Scientist: The target is a PucR family transcriptional regulator from Nocardioides faecalis.

Target sequence: MPPTFARIRRDLGRLLAGDGSLATAAVPGEAGQLREVLVVPLTVRSHTADDAEIRLLIEATVSHAHGGRIDRAELERIALGVVVPAAAAWVRRHPLSELQTAIDANPTLPAVEETARDQVAALGGDLVALTLVAGEHLLLSPSAEVIDGAR

Starting minibinder: YLDEIVEELAKSVENLEDFEKALEKLGEIVIKIGEMFGLSKFDIVKVMRALYNKLYEKVAKKYPELLEELYEKMEEVFQKMKRKLLAR

Backbone model:
């Protein structure tokens, strides 16, 4: 395998694992000052109300409620602890058809964002934005339906 | 290697039109590489988004007066490239 392929494979593996996928950004704050935020990619795997398995790629943009330097580990922990469960619960309450329509039409998740915002604030964070980046319906797993005696 | 591509693309950006072209090139590269390595469409989108955010971060530092326009352009191009990938 050429060395270039090995490097590319490693880079892809790192990005898919979330390692090095965090990014800082700046957004307008009060009085026109720029405010540093952390962009946190989150993968959520859950079942719909009608038992379809889906995977969502969500992007949470978070900061500290009180300004100052960003603590990347703390903000990532807050985003994981609040947004992933909120998104998973939202998936469980809806049939796949409703979720597919929302995924196709709207890059934001206002119901999830509204619920998560209060919980992020309670932990000293500020949920600046929540973006649905991608979604997919995972097809039935053959291993989950292995029939006895087939092996 | 992918970080090097993002760095070189960021150097070439002097305006919104350049940024749009850089995003389109990056998206095409990610789709091609992802298909070459057998990634699912979901995983290709995940990689593309991560690299788009890195490119945005670098360009926005150079042009802080364009932060909102750059972000809007990134979202526009990202949706275009996502549609292109899903149609394949």
């Amino acid at each position: 395998m050429p060395p270039t392929f090995a490097r590319i494979r490693r880079d892809l593996g790192r990005l898919l694992a979330g390692d090095g996928s965090l990014a800082t950004a700046a957004v307008p704050g009060e009085a026109g000052q720029l405010r540093e935020v952390l962009v946190v990619p989150l993968t959520v795997r859950s079942h719909t109300a009608d038992d379809a398995e889906i995977r969502l790629l969500i992007e949470a943009t978070v900061s500290h409620a009180h300004g100052g330097r960003i603590d990347r580990a703390e903000l990532e922990r807050i985003a994981l602890g609040v947004v992933v469960p909120a998104a998973a619960a939202w998936v469980r309450r809806h049939p796949l058809s409703e979720l597919q329509t929302a995924i196709d039409a709207n890059p934001t998740l206002p119901a999830v964002e509204e619920t998560a915002r209060d919980q992020v604030a309670a932990l000293g964070g500020d949920l600046v934005a929540l973006t649905l980046v991608a979604g997919e319906h995972l097809l039935l797993s053959p291993s989950a339906e292995v029939i006895d005696g087939a092996r | 290697y992918l970080d090097e591509i993002v760095e070189e693309l960021a150097k070439s950006v002097e305006n919104l039109e350049d940024f749009e072209k850089a995003l389109e090139k990056l998206g095409e590269i990610v789709i091609k590489i992802g298909e070459m390595f057998g990634l699912s469409k979901f995983d290709i989108v995940k990689v593309m988004r991560a690299l788009y955010n890195k490119l945005y971060e670098k360009v926005a530092k150079k042009y802080p007066e364009l932060l909102e326009e750059l972000y809007e352009k990134m979202e526009e191009v990202f949706q275009k490239m996502k549609r292109k990938l899903l149609a394949r």

Colleague: All structures and binding outcomes here are computed predictions, not measurements.

Scientist: The first trial is Ser40→Glu/Arg49→Met in the binder. Ser40 grazes the target's Arg55, while Arg49 forms a salt bridge with its Glu59 and rests against Val133. What happens?

Colleague: Predicted binding is weaker, so the starting design remains the baseline. Met49 packs against target Pro41, Leu57, Glu59 and Val133 but cannot make a salt bridge, and Glu40 sits near the like-charged Glu136. Either electrostatic change could be responsible.

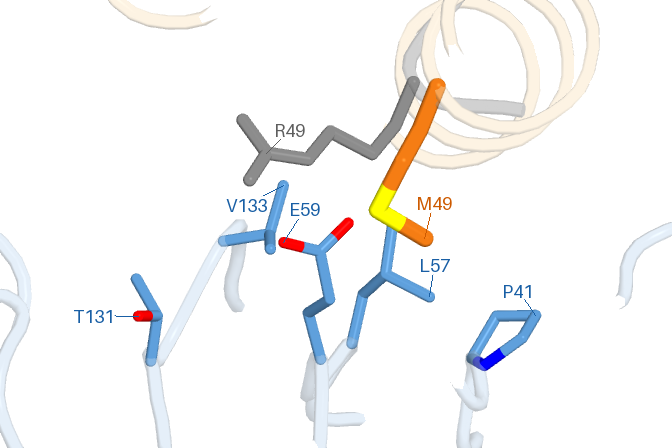
Arg49→Met near target Pro41, Leu57, Glu59 and Val133, with the old side chain gray, the new one orange and target residues blue. In every panel, a dashed line is a polar contact in that particular model; the description keeps to bonds found in a majority of the models.

Scientist: What about Phe42→Asp/Leu51→Lys? Both are in helix 3, where Phe42 nestles among target Thr43, Arg55 to Leu57 and Ala134 to Glu136, and Leu51 touches Leu15.

Colleague: Predicted affinity decreases sharply, and no reliable bound arrangement emerges. Charged groups are costly to bury, so they probably suit these nonpolar contacts poorly.

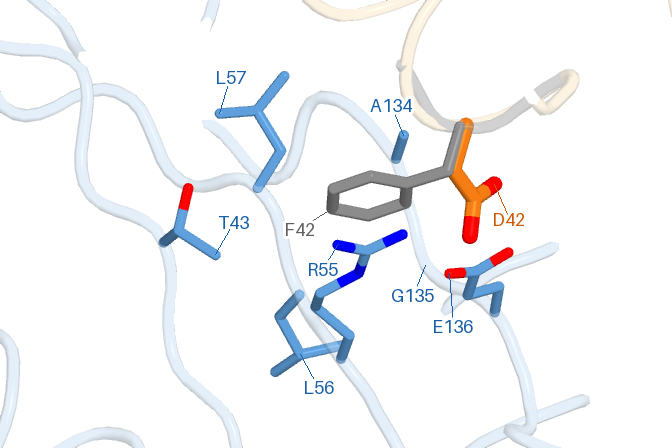
Phe42→Asp laid onto the earlier pose, near target Thr43, Arg55, Leu57 and Ala134.

Scientist: And Phe42→Leu/Val47→Ile? Val47 lies against the target's helical Leu12, Leu15 and Leu16.

Colleague: Predicted binding is much weaker. Ile47 keeps all three leucines, but Leu42 reaches only target Leu57, and the binder shifts. Hydrophobicity alone seems insufficient, as leucine lacks the ring's broad surface, though the larger Ile47 may contribute.

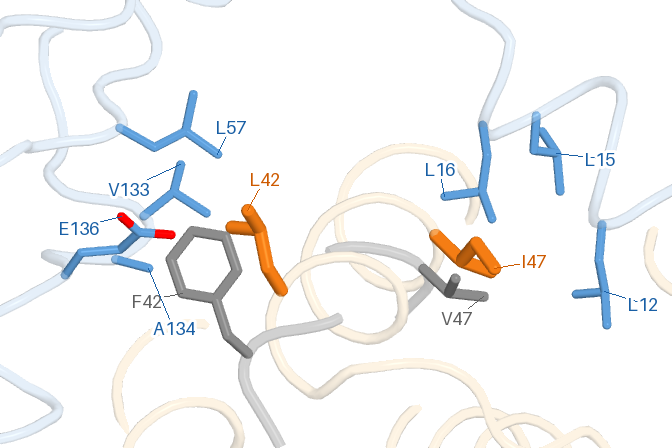
Phe42→Leu/Val47→Ile with target Leu12, Leu15, Leu16 and Leu57.

Scientist: Next, Phe42→Leu/Arg49→Asp changes that ring together with the partner of target Glu59.

Colleague: Predicted binding is greatly reduced, with no dependable placement of the binder. Presumably a smaller side chain at 42 combines badly with an acid facing another acid.

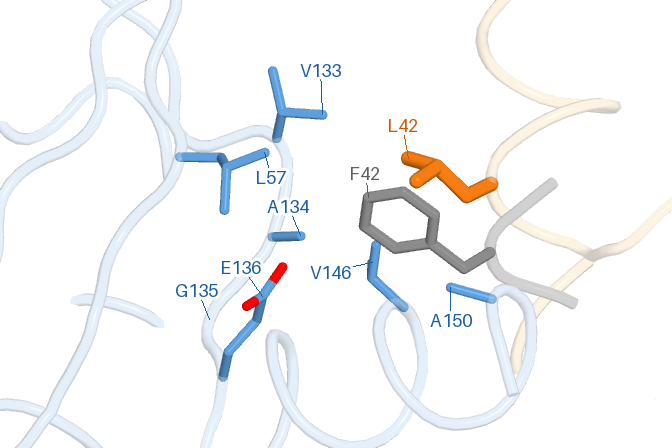
Phe42→Leu near target Leu57, Val133, Ala134 and Glu136.

Scientist: How does Phe37→Leu/Leu39→Lys fare? Phe37, in helix 2, covers target Phe5, Ile8, Arg9 and Leu12. Leu39, in the following loop, touches Leu12 and Leu16.

Colleague: There is a large decrease in predicted affinity. The binder moves, with Leu37 retaining only target Arg9 and Lys39 only Leu16. This likely leaves the target helix's hydrophobic face poorly covered.

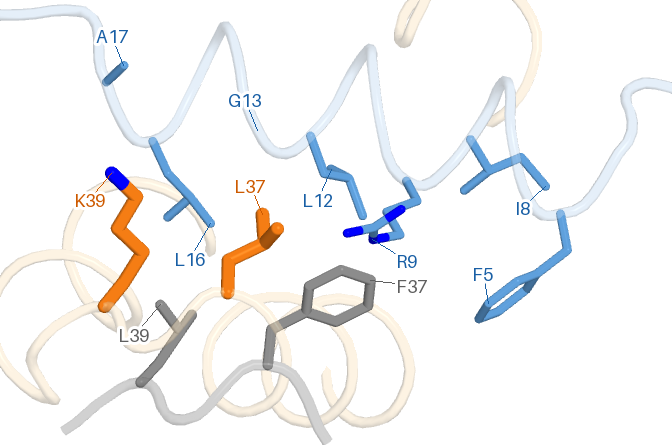
Phe37→Leu/Leu39→Lys beside target Phe5, Ile8, Arg9, Leu12 and Leu16.

Scientist: Then comes Leu2→Lys/Met36→Phe. Leu2 contacts target Asp11 through packing and a backbone hydrogen bond, and Met36 just brushes Phe5.

Colleague: Predicted binding is reduced. Lys2 keeps the hydrogen bond and reaches target Leu15, while Phe36 settles against Phe5. However, the binder's Ile33 and Val45 lose their packing, so the new contacts may come at the expense of fit elsewhere.

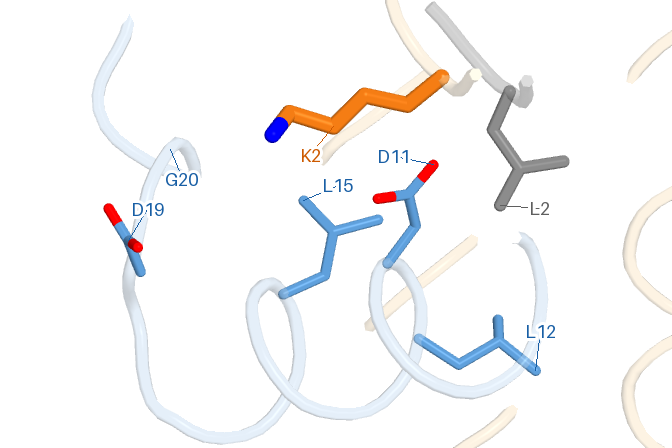
Leu2→Lys near target Asp11, Leu12 and Leu15.

Scientist: What of Leu67→Lys/Leu86→Lys, in helix 4? Leu67 touches target Ala26 and Leu34, while Leu86 has no persistent contact.

Colleague: Predicted binding is stronger, and this becomes the baseline. Lys67 lies along target Thr24 and Ala25 and forms a salt bridge with Glu36. Lysine plausibly suits these strands by offering both a nonpolar stem and a charged tip. Lys86 finds no lasting partner here, but its effect cannot be separated out.

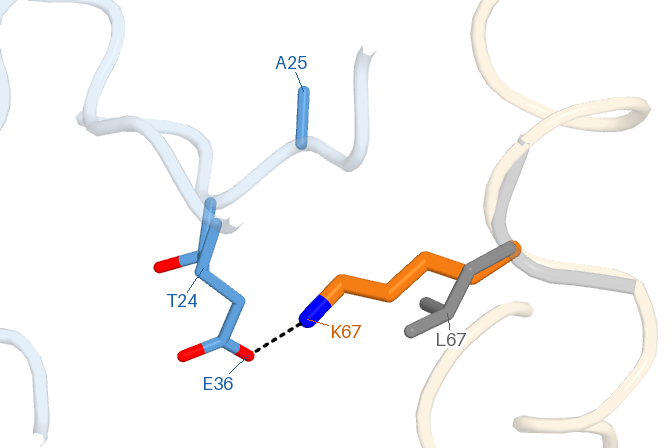
Leu67→Lys with target Thr24, Ala25 and Glu36, the old binder laid onto the new pose.

Scientist: On that baseline, consider Glu4→Tyr/Ala50→Ile. Glu4 pairs with target Arg7, and Ala50 has a backbone hydrogen bond to Ser21.

Colleague: Predicted affinity decreases. Ile50 packs against target Leu15 and Gly20, but the bond to Ser21 disappears and Tyr4 finds no stable contact. The added packing apparently fails to repay those polar interactions.

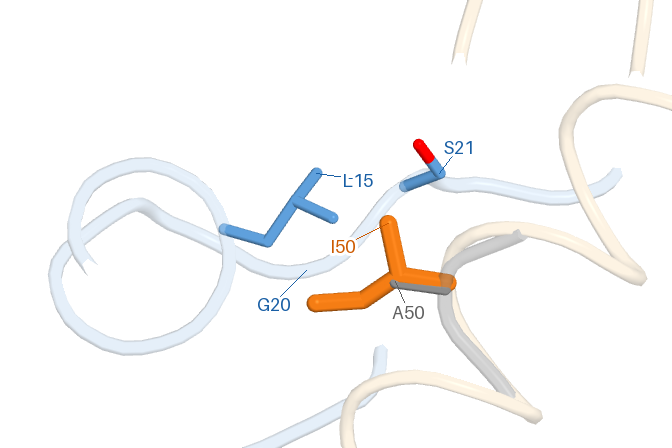
Ala50→Ile near target Leu15, Gly20 and Ser21.

Scientist: And Tyr56→Phe/Glu57→Tyr? Both original residues touch target Ala23 and hydrogen-bond to the backbone of Thr24. Tyr56 also packs against Thr24, and Glu57 makes a salt bridge with Arg72.

Colleague: This pair makes predicted binding far weaker. Phe56 touches target Leu22 instead, and Tyr57 holds nothing consistently. Removing the hydroxyl and carboxylate probably loosens the grip on this strand.

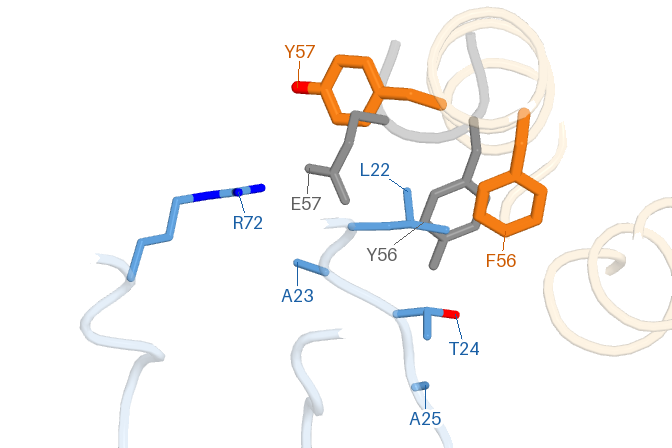
Tyr56→Phe/Glu57→Tyr near target Leu22, Ala23, Thr24 and Arg72.

Scientist: What follows from Lys46→Leu/Arg49→Phe? Lys46 packs against target Leu16 and Leu57 and hydrogen-bonds to Thr43 and the backbones of Leu16 and Gly18. Arg49 still pairs with Glu59.

Colleague: Weaker predicted binding. Leu46 keeps the packing and Phe49 lies against target Pro41 and Glu59, but their predecessors' hydrogen bonds and salt bridge are gone. The binder's Tyr71 gains a hydrogen bond to Glu59, seemingly too little compensation.

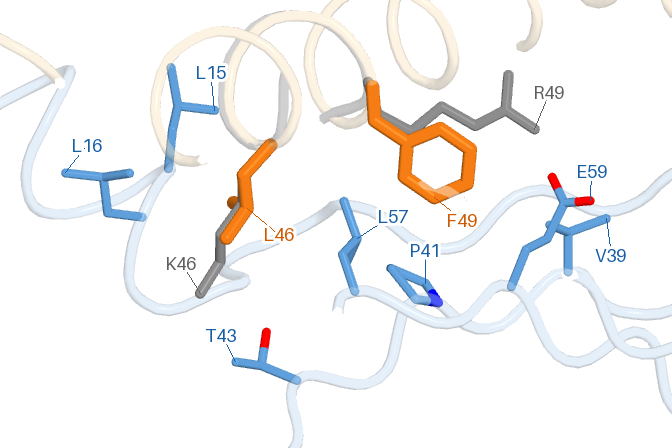
Lys46→Leu/Arg49→Phe with target Leu16, Pro41, Thr43, Leu57 and Glu59.

Scientist: Val45→Gly/Lys46→Glu changes that lysine and its neighbor, which rests on target Ala134. How does it do?

Colleague: Predicted affinity decreases steeply, and the binder has no convincing bound position. Glutamate cannot donate hydrogen bonds to backbone carbonyls, while glycine removes packing and may destabilize the helix.

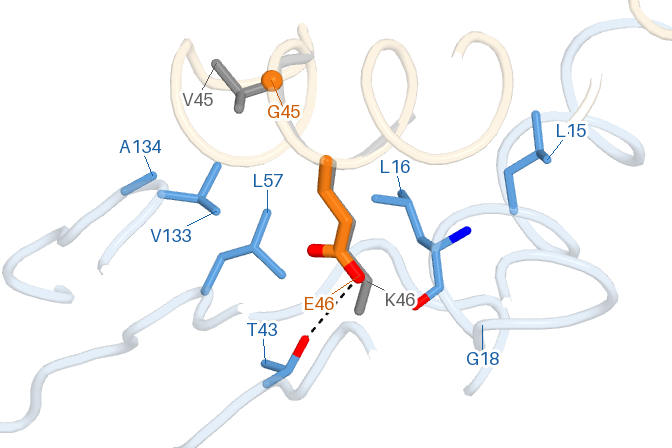
Val45→Gly/Lys46→Glu near target Leu16, Gly18, Thr43 and Ala134.

Scientist: What about Val47→Leu/Glu57→Gln? Val47 touches the three target leucines, and Glu57 links Thr24 and Arg72.

Colleague: Predicted binding is markedly reduced. Gln57 preserves the contacts with target Ala23 and Thr24 but loses the salt bridge, and Leu47 no longer reaches Leu16. Charge may matter at 57 and shape at 47, though this trial cannot divide the cost.

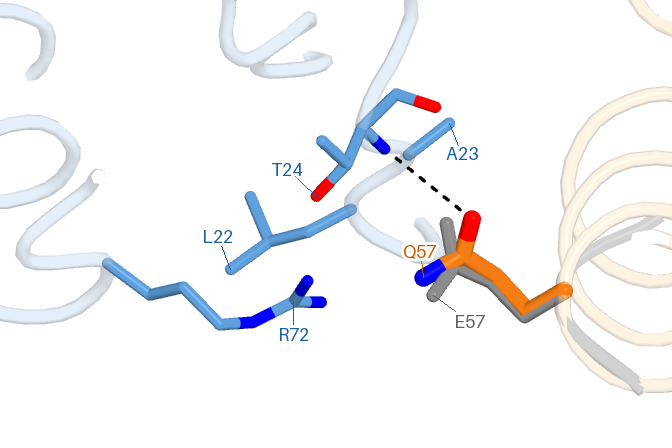
Glu57→Gln near target Ala23, Thr24 and Arg72.

Scientist: Take Asn53→Leu/Tyr56→Ile. Asn53 touches target Ser21 and Ala23 and hydrogen-bonds to the Ser21 backbone, while Tyr56 holds Ala23 and Thr24.

Colleague: Predicted binding comes out weaker. Leu53 only skims the surface around target Ala23 and Val39, and Ile56 has no sustained contact. Both appear to give up hydrogen bonds without gaining firm packing.

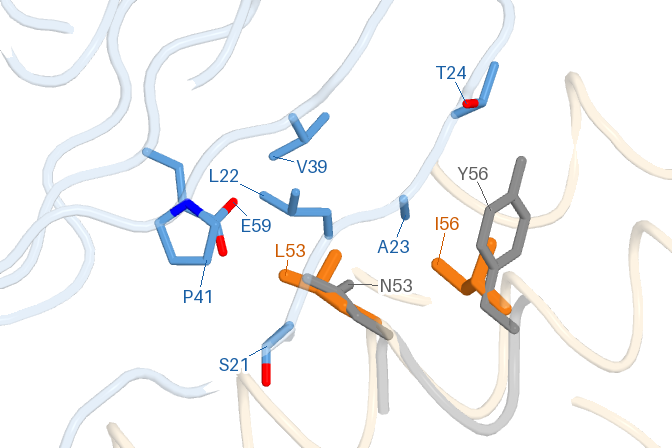
Asn53→Leu/Tyr56→Ile near target Ser21, Ala23, Thr24 and Val39.

Scientist: And Arg49→Lys/Asn53→Phe, at the residues facing target Glu59 and Ser21?

Colleague: Predicted affinity increases, so both replacements join the baseline. Lys49 maintains the salt bridge with target Glu59, and Phe53 spreads across Ser21, Leu22, Ala23, Val39 and Pro41. The ring probably fills this patch well enough to offset the lost hydrogen bond, although Lys49 may help too.

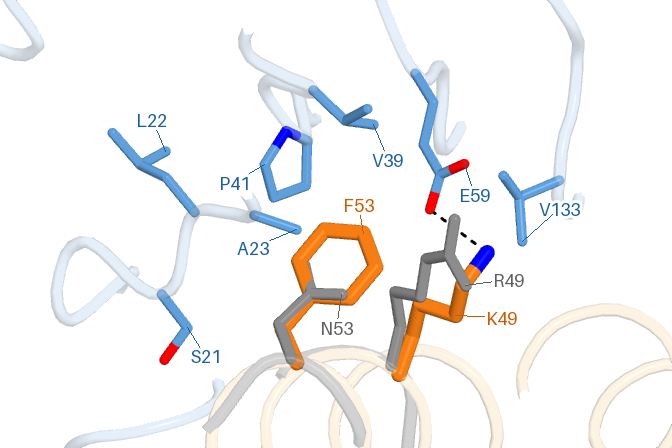
Arg49→Lys/Asn53→Phe with target Ser21, Leu22, Ala23, Val39, Pro41 and Glu59.

Scientist: From there, what does Leu2→Phe/Glu57→Ile do? Leu2 sits at target Asp11, and Glu57 still bonds to Thr24 and Arg72.

Colleague: It leaves predicted binding much weaker. Phe2 gains packing on target Ile8, Leu12 and Leu15 but loses the backbone bond to Asp11, and Ile57 merely touches Ala23. The lost polar links likely outweigh the extra hydrophobic contact.

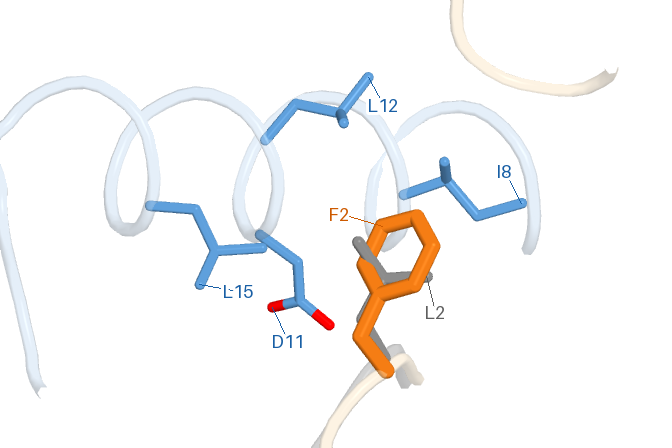
Leu2→Phe beside target Ile8, Asp11, Leu12 and Leu15.

Scientist: How about Glu4→Lys/Glu57→Leu? These glutamates pair with target Arg7 and Arg72, respectively.

Colleague: Predicted affinity decreases substantially. Both salt bridges vanish, with Lys4 unengaged and Leu57 scarcely reaching target Thr24. Every replacement of Glu57 so far accompanies a large predicted loss, which suggests its carboxylate matters, although none is made alone.

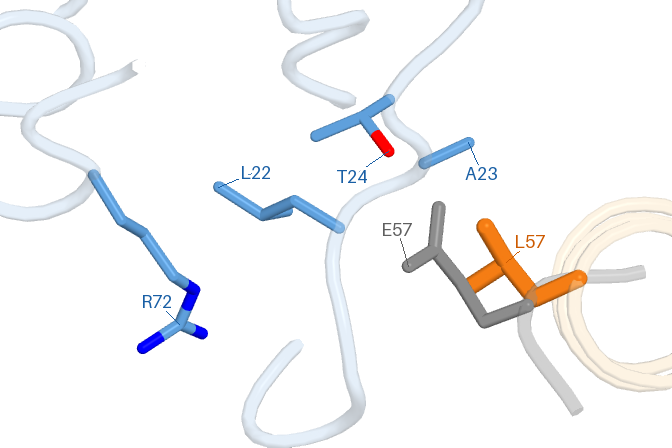
Glu57→Leu near target Ala23, Thr24 and Arg72.

Scientist: Now Lys46→Met/Tyr71→Gly. Lys46 hydrogen-bonds to target Leu16 and Thr43, and Tyr71, in helix 4, lies against Ala25 and Val39.

Colleague: Predicted binding is strongly reduced. Met46 packs against target Leu16 and Leu57 but, like leucine earlier, makes neither hydrogen bond. Gly71 loses the ring's contacts and may loosen its helix, which could compound the loss.

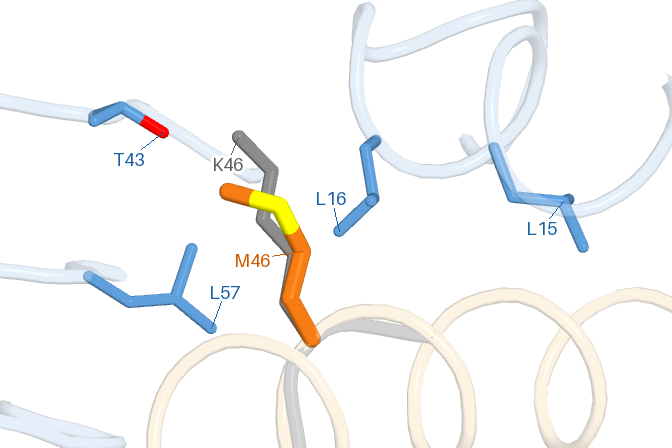
Lys46→Met near target Leu16, Thr43 and Leu57.

Scientist: What happens with Asp3→Glu/Lys67→Glu? Asp3 forms a salt bridge with target Arg14, as Lys67 does with Glu36.

Colleague: Predicted affinity decreases. Glu3 only grazes target Asp11, while Glu67 packs against Ala26 and hydrogen-bonds to its backbone. Losing both salt bridges is the likely cost, and Glu3 suggests that length matters even when charge is preserved.

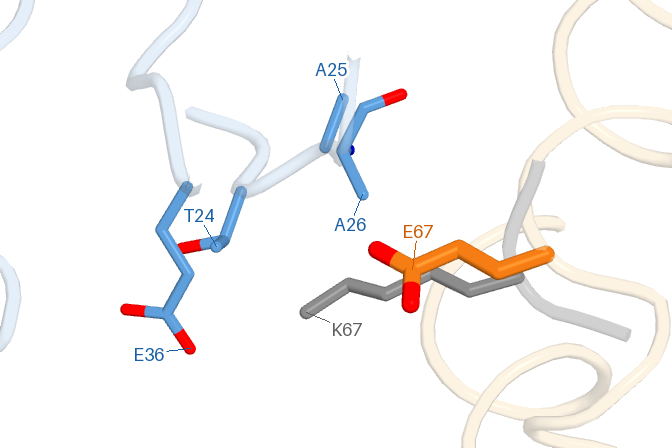
Lys67→Glu near target Thr24, Ala25, Ala26 and Glu36.

Scientist: And Leu39→Lys/Phe53→Leu? Leu39 now touches target Leu12, and Phe53 spans Ser21 to Ala23, Val39 and Pro41.

Colleague: Predicted binding is weaker. Lys39 still packs against target Leu12 and adds Leu16, but Leu53 loses Ser21 and Leu22, and the binder's Tyr56 loses its bond to Thr24. Leucine again seems too small at 53, though the new charge at 39 may also count.

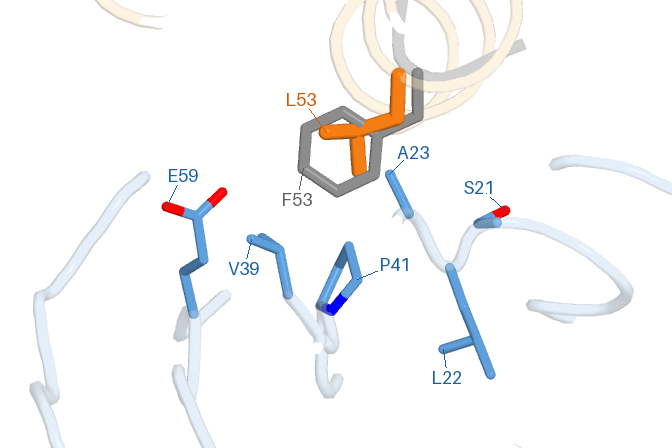
Phe53→Leu near target Ser21, Leu22, Ala23, Val39 and Pro41.

Scientist: Which design is best overall?

Colleague: The one carrying Arg49→Lys/Asn53→Phe/Leu67→Lys/Leu86→Lys. Its predicted binding is much stronger than the starting design's, and its interface is modelled with confidence. In this complex, Lys86 also forms a salt bridge with target Asp148.

Final sequence: YLDEIVEELAKSVENLEDFEKALEKLGEIVIKIGEMFGLSKFDIVKVMKALYFKLYEKVAKKYPELKEELYEKMEEVFQKMKRKLKAR

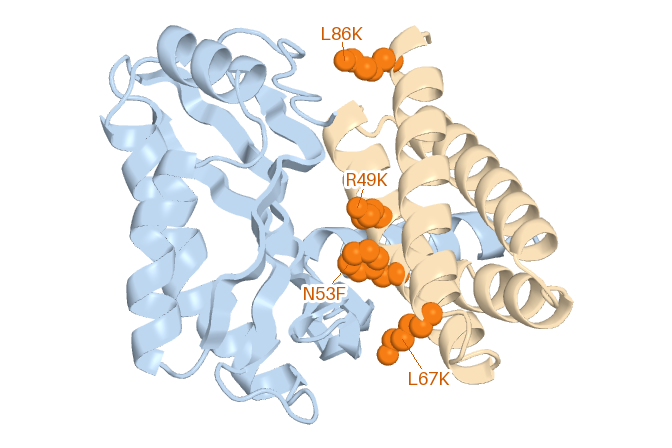
The final complex, with the target pale blue, the binder pale orange and side chains that differ from the start as orange spheres.

Scientist: So what does this target want from a binder?

Colleague: The predictions favor broad aromatic rings at three binder positions: Phe37 against the target's Phe5, Ile8 and Leu12, Phe42 between its Leu57 and Ala134 strands, and Phe53 over its Ala23, Val39 and Pro41. Compact Val47 suits the target's helical leucines, with Leu39 and Leu51 nearby, and Tyr71 covers its Ala25 and Val39.

They also favor precisely placed polar groups. Lys46 should donate hydrogen bonds to the target's Leu16 backbone and Thr43, while Tyr56 and Glu57 hold its Thr24 backbone. Positive side chains at binder positions 49 and 67 complement target Glu59 and Glu36, and the binder's Asp3, Glu4 and Glu57 complement target Arg14, Arg7 and Arg72.

Since replacements come in pairs, each assignment is an inference. Still, the predictions argue against shrinking the rings, putting glycine at helical contacts, reversing paired charges, or trading the polar links at 46 and 57 for hydrophobic bulk.